Interviewer: The target is a nucleotide pyrophosphohydrolase from Collinsella: MTRVKLTSVRTFPHVAPNKPQALKVLEEASETVEACKKWLLADGFQKCNAEQVPADWADAEFNDLMDEIADTIQASCNLAAALGVEDLTPYLARCEERNRHRGRYDE

The starting nanobody, numbered sequentially like the target, is: QVQLQESGGGLVQAGGSLRLSCVASGRIDDDYLMVWFRQAPGKERKFVAAIRDDITRYAESVKGRFTISRDNAKNTVHLQMNSLKPEDTAVYYCHSYHTLTGEKYWGKGTQVTVSS

The two are predicted to dock like this:
Amino acid sequence: MTRVKLTSVRTFPHVAPNKPQALKVLEEASETVEACKKWLLADGFQKCNAEQVPADWADAEFNDLMDEIADTIQASCNLAAALGVEDLTPYLARCEERNRHRGRYDE
Amino acid sequence: QVQLQESGGGLVQAGGSLRLSCVASGRIDDDYLMVWFRQAPGKERKFVAAIRDDITRYAESVKGRFTISRDNAKNTVHLQMNSLKPEDTAVYYCHSYHTLTGEKYWGKGTQVTVSS
Repeated sequence: MTRVKLTSVRTFPHVAPNKPQALKVLEEASETVEACKKWLLADGFQKCNAEQVPADWADAEFNDLMDEIADTIQASCNLAAALGVEDLTPYLARCEERNRHRGRYDE
Repeated sequence: QVQLQESGGGLVQAGGSLRLSCVASGRIDDDYLMVWFRQAPGKERKFVAAIRDDITRYAESVKGRFTISRDNAKNTVHLQMNSLKPEDTAVYYCHSYHTLTGEKYWGKGTQVTVSS
């Protein structure tokens, strides 16, 4: 079983429960997709042509992708905070149970 | 199986332009990394430009002067080379790599000669 460790996320002081706040989630997710495409090119090139490039060839793209993932999490937490939610634990637990029921964990 | 054929090489004066083409015999989808390499006489083959999906990357020596692009309808990748310098003289090779299967293919190359 693989888990990604998360800690609490500090939210922005000026959030609002409105469409622009929700649109930030879409914006960051779109940037995550673009960063992933850039990493895929860099990683693929390095795997194919390792002697042509340094060992850290794809490191900048990997770090940018991790940064965009973090920004997407931040935006989602800001929206939750705007709606008055400070603890996503019960919602994450329900999400995991739905995915277990759907067979996503090969159990 | 993919076969690659380059074209568009030739002799050009410094400051001029050329457009290279690489036609693939099989479908090249977004999982193919397409790369231009070049090799000057007596030197190692060097990376020039790469494209996967709509993302491009360039060697520093050609950035701002060369543009890689793809035409999926024609299974073709292009290298637009502007502001050519004598240092750009080389055989230019088209290379494809399927990122999921690891399959690799090379073209036979096209000569580019830039006179001063």

Designer: All structures and binding changes here come from a model's predictions for each variant, not from measurement.

Interviewer: Does the binder edit A50->L raise, lower or preserve binding?

Designer: It lowers predicted binding sharply. A50 in CDR2 only grazes the target's L41, and with leucine the model finds no reliable pose. The larger side chain may not fit this version of the interface.

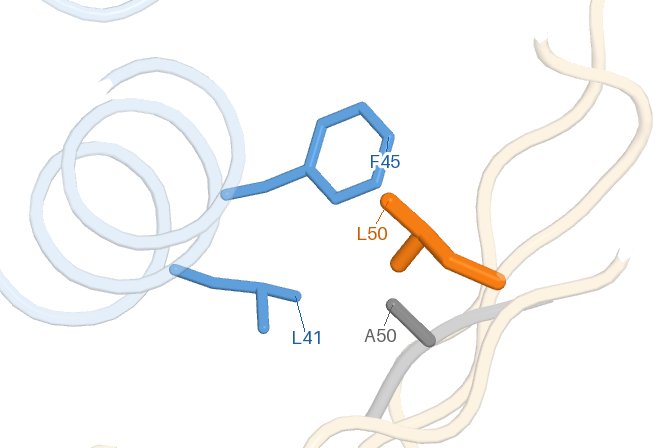
A50->L near the target's L41 and F45, with the old side chain gray, the new one orange and target residues blue. These views use one predicted model apiece and draw its polar contacts as dashes; the discussion ignores those that don't recur across predictions.

Interviewer: In which direction does I55->V push binding?

Designer: Nowhere much, by prediction. Both side chains at this CDR2 position rest against the target's K37, K38 and L41, so isoleucine's extra methyl seems dispensable. The starting design remains the running best.

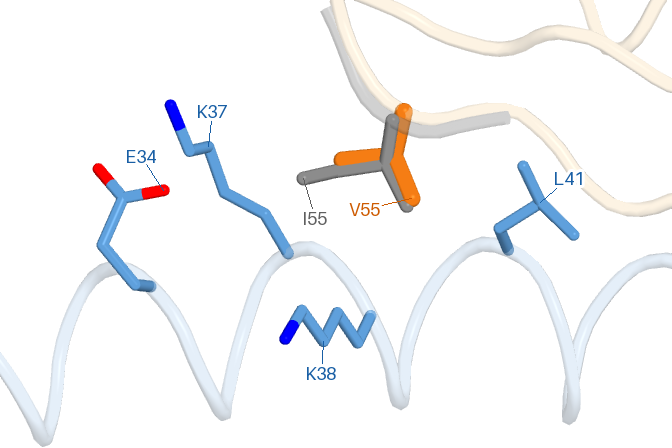
I55->V beside the target's E34, K37, K38 and L41.

Interviewer: Is the variant with L33->I, R57->L and Y97->M a weaker or stronger partner?

Designer: Much weaker, the model suggests, with no dependable pose. In the running best, L33 in CDR1 meets the target's L41 and F45, and Y97 in CDR3 covers its G44 and C48. R57 in CDR2 lies against the target's L41 and W57 and forms a salt bridge with its E61. Leucine cannot make that bridge, but no edit is isolated.

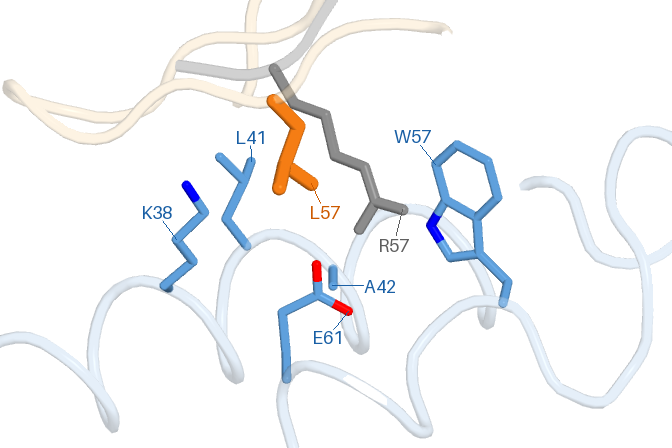
R57->L near the target's L41, W57 and E61.

Interviewer: Do A50->F, Y97->H and T99->Y raise, lower or preserve binding?

Designer: They lower it greatly in the prediction, leaving no credible pose. A50 and CDR3's T99 only brush the target's L41 and G44, respectively. Rings there might crowd the interface, while histidine could weaken Y97's packing.

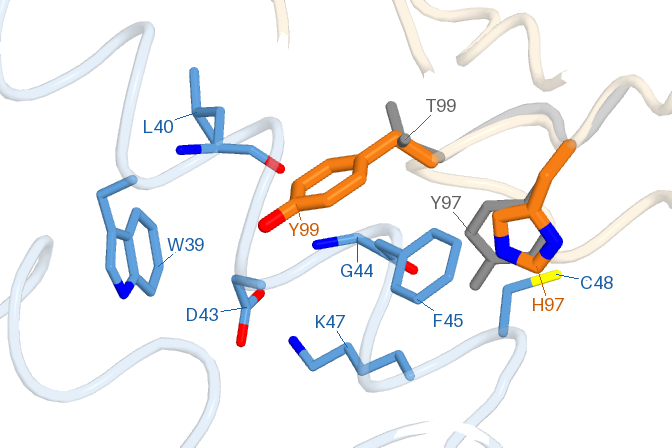
Y97->H and T99->Y, laid onto the earlier pose, near the target's L40, G44 and C48.

Interviewer: Which way does V35->T push binding?

Designer: Upward, in the model, making this the running best. Valine in CDR1 packs against the target's F45, whereas the similarly sized, more polar threonine hardly reaches it. The binder's R52 gains a hydrogen bond to the target's L40 backbone, while the binder's F37 and H95 lose packing. These contacts don't clearly explain the gain.

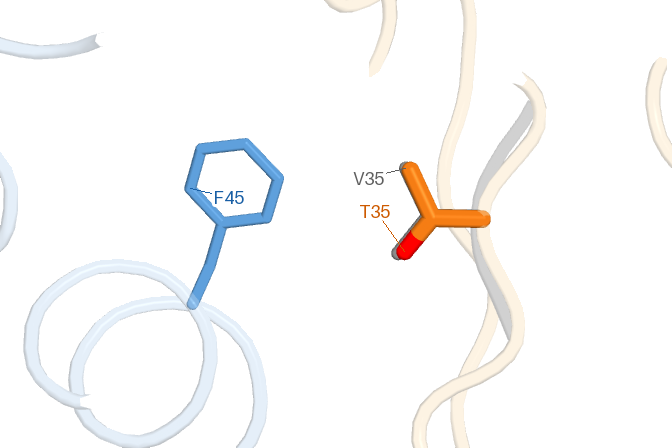
V35->T beside the target's F45.

Interviewer: Is the variant with D29->N and D53->Y weaker or stronger?

Designer: Stronger, by prediction, and both edits carry forward. Position 29 in CDR1 has no steady contact either way. In CDR2, D53 skims the target's K37, while tyrosine settles against K37 and L40. Framework F47 gains a backbone hydrogen bond to the target's Q52, though the binder's R52 lets go of L40. The ring's broad surface plausibly helps, but neither edit is tried alone.

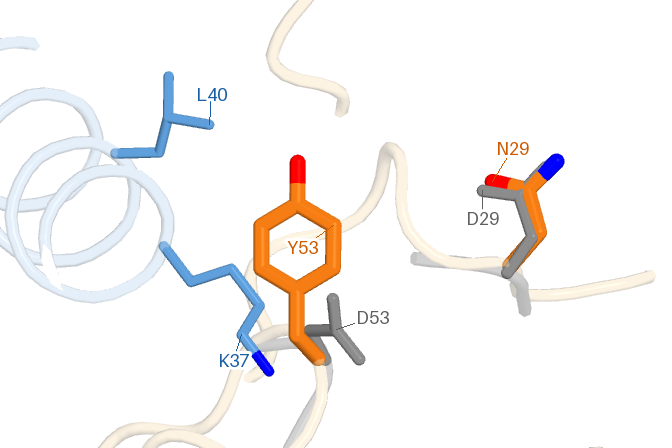
D53->Y and D29->N, with the target's K37 and L40.

Interviewer: Do Y53->D, R57->W and K104->F raise, lower or preserve binding?

Designer: They lower predicted binding steeply, and no pose is trustworthy. The edits remove the new tyrosine and an arginine that now bonds to the target's W57 backbone as well as E61. They also replace CDR3's K104, which lies against the target's C48. Any of these could contribute.

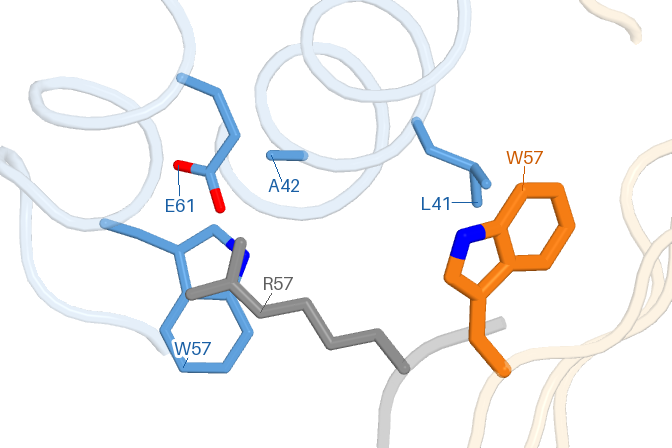
R57->W near the target's L41, W57 and E61.

Interviewer: In which direction do L33->V, T35->S and R52->I push binding?

Designer: Far downward, the model says. L33 covers the target's L41, G44 and F45, but valine only grazes L40 and L41, and serine loses threonine's faint touch on F45. Isoleucine in CDR2 adds the target's L40 to arginine's L41 contact. CDR3 gains packing too, yet the binder's F37 and F47 lose contacts with the target's Q52. Shortening the CDR1 side chains may loosen the hydrophobic center.

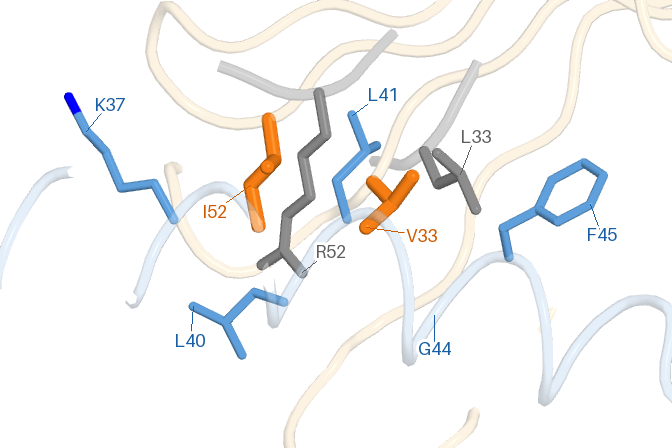
R52->I and L33->V near the target's L40, L41, G44 and F45.

Interviewer: Is the variant with A50->L, I55->V and K104->I weaker or stronger?

Designer: Stronger, as modelled, and it becomes the running best. Leucine packs against the target's L41 and F45, which alanine only skims. V55 keeps isoleucine's contacts, and I104 meets the target's C48 as lysine does. The binder's T35 closes onto F45, while its R52 and R57 ease off L41. Since A50->L alone fares badly in the starting design, its fit probably depends on the accompanying or inherited edits.

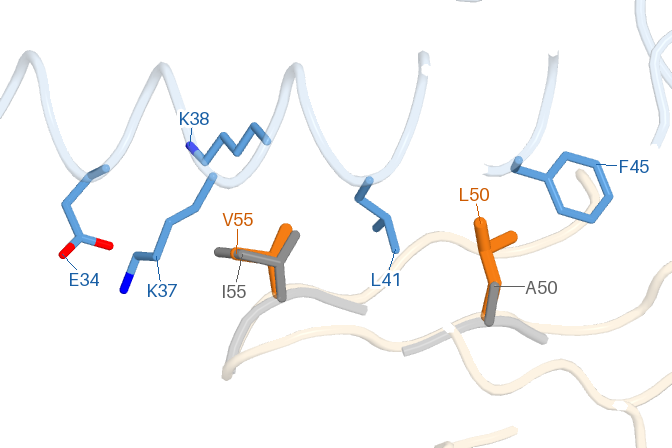
I55->V and A50->L beside the target's K37, K38, L41 and F45.

Interviewer: Does R57->E raise, lower or preserve binding?

Designer: It lowers predicted binding drastically, with no reliable pose. Arginine packs and hydrogen bonds with the target's W57 and pairs with its E61. Glutamate would bring negative charge toward E61, though neutral replacements also appear in poor variants, so losing arginine may matter in itself.

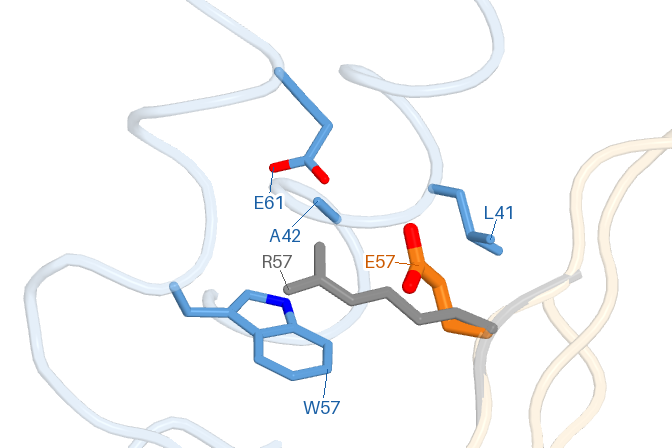
R57->E, laid onto the earlier pose, near the target's W57 and E61.

Interviewer: Which way does Y97->W push binding?

Designer: Steeply downward, by prediction. Tryptophan adds the target's L41 and F45 to tyrosine's G44 and C48, but the pose shifts. Despite new contacts elsewhere, the binder's L33 leaves G44, and its T35 and F37 lose their packing against F45. The bigger ring seems to displace its neighbors.

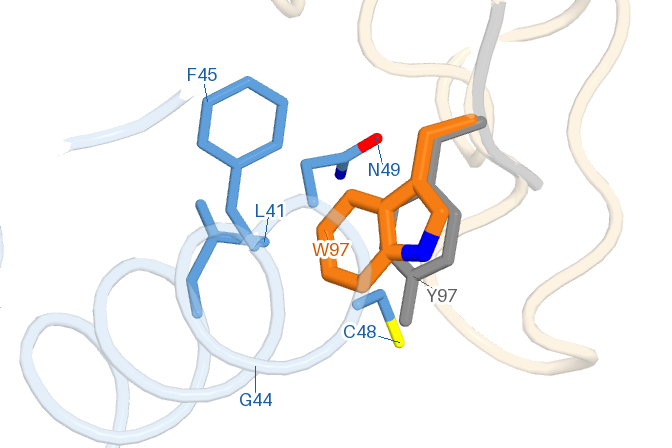
Y97->W, with the old binder laid onto the new pose, near the target's L41, G44, F45 and C48.

Interviewer: Is the D54->E variant a weaker or stronger partner?

Designer: Far weaker, the model suggests, with no convincing pose. D54 in CDR2 forms a salt bridge with the target's K37 while sitting near its negatively charged E34. Glutamate keeps the charge, but its extra length may spoil that placement.

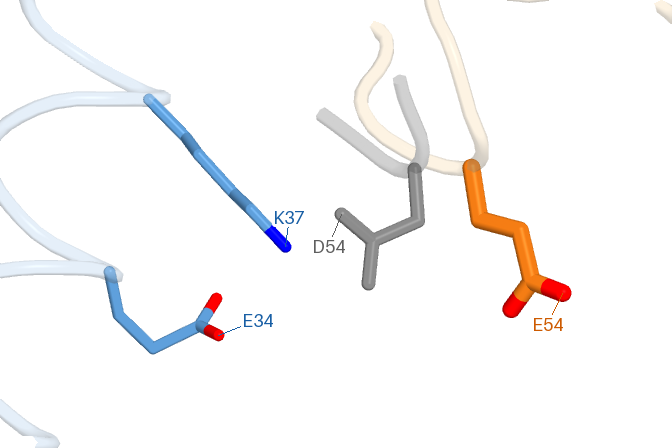
D54->E beside the target's E34 and K37.

Interviewer: Do L33->I, L50->K and R57->H raise, lower or preserve binding?

Designer: They lower it heavily in the prediction, and no dependable pose emerges. Both leucines lie against the target's L41 and F45, a greasy patch likely to resist lysine's charge. Histidine is probably too short to replace arginine at the target's E61. The effects can't be separated.

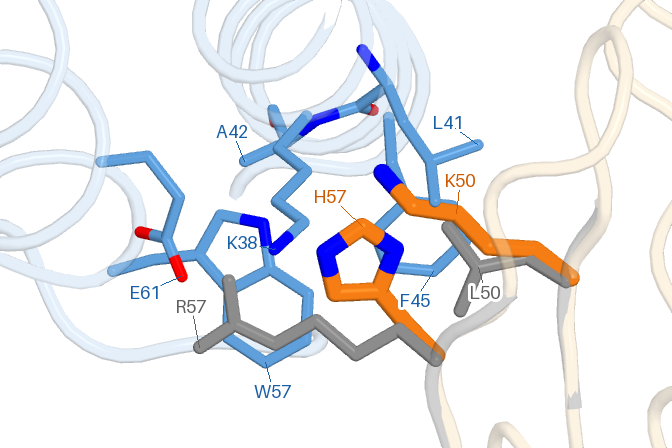
L50->K and R57->H, laid onto the earlier pose, near the target's L41, F45, W57 and E61.

Interviewer: In which direction do R52->M, V55->D and R57->Y push binding?

Designer: Far downward, as computed, without a credible pose. R52 by now only brushes the target's L40 and L41. Aspartate would put charge where V55 packs against the target's L41, and tyrosine forfeits R57's salt bridge, making those the likelier causes.

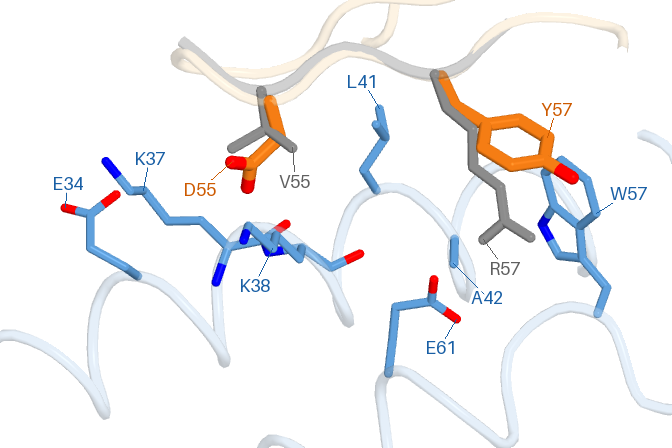
R57->Y and V55->D, laid onto the earlier pose, near the target's K37, K38, L41, W57 and E61.

Interviewer: Is the T56->V variant weaker or stronger?

Designer: Apparently neither, in the model. Both residues at this CDR2 position just graze the target's L41, so the hydroxyl seems to matter little. The running best keeps threonine.

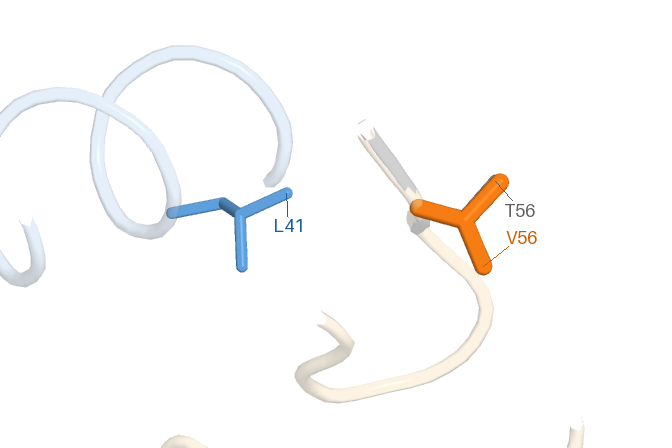
T56->V near the target's L41.

Interviewer: Do L33->G and D54->Q raise, lower or preserve binding?

Designer: They lower predicted binding greatly. Glycine gives up leucine's packing against the target's L41, G44 and F45, and glutamine loses the salt bridge to its K37. The binder's R45 and F47 also lose their backbone hydrogen bonds to the target's Q52, and the binder's Y53 leaves K37. New CDR3 contacts with the target's N49 and F45 evidently don't compensate.

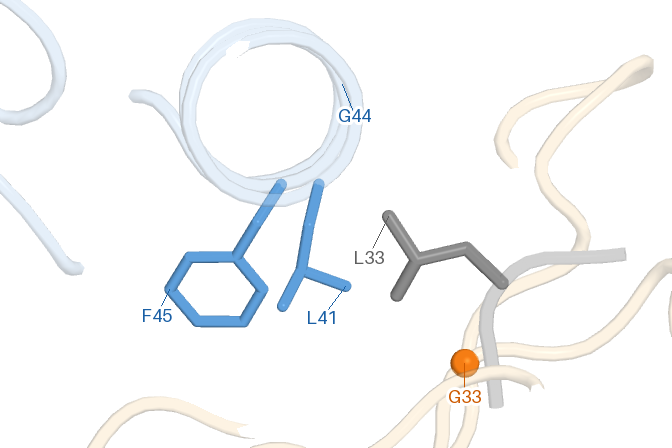
L33->G beside the target's L41, G44 and F45.

Interviewer: Which design is best overall?

Designer: The one carrying D29->N, V35->T, A50->L, D53->Y, I55->V and K104->I. It has a confidently modelled interface and far better predicted binding than the start: QVQLQESGGGLVQAGGSLRLSCVASGRINDDYLMTWFRQAPGKERKFVALIRYDVTRYAESVKGRFTISRDNAKNTVHLQMNSLKPEDTAVYYCHSYHTLTGEIYWGKGTQVTVSS

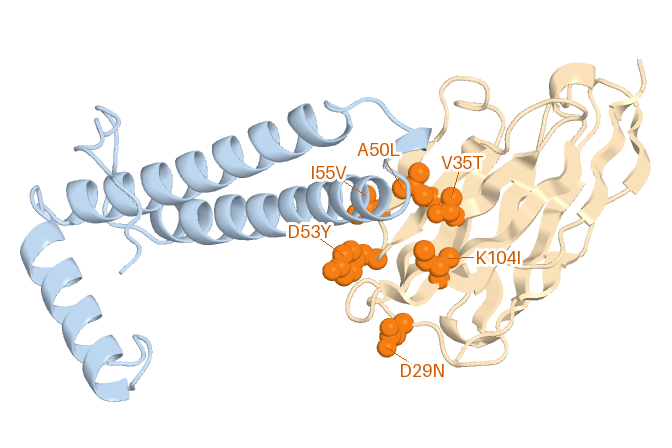
The final complex, with the target pale blue, the binder pale orange and side chains that differ from the start as orange spheres.

Interviewer: What does this target want from a binder?

Designer: The predictions favor close hydrophobic packing around the target's helical L41, G44, F45 and C48. The binder supplies it with L33, Y97, I104, framework F37 and F47, a small T35, and L50 where the surrounding sequence allows. Near the target's K37, they favor tyrosine at binder position 53, aspartate at 54, and valine or isoleucine at 55. Arginine at binder position 57 suits the target's W57 and E61, while the backbone of the binder's R45 and F47 holds the target's Q52.

They disfavor replacing the binder's R57, lengthening D54 or enlarging Y97 to tryptophan. On evidence from combined edits only, they also discourage shrinking L33 or putting charge at binder positions 50 and 55.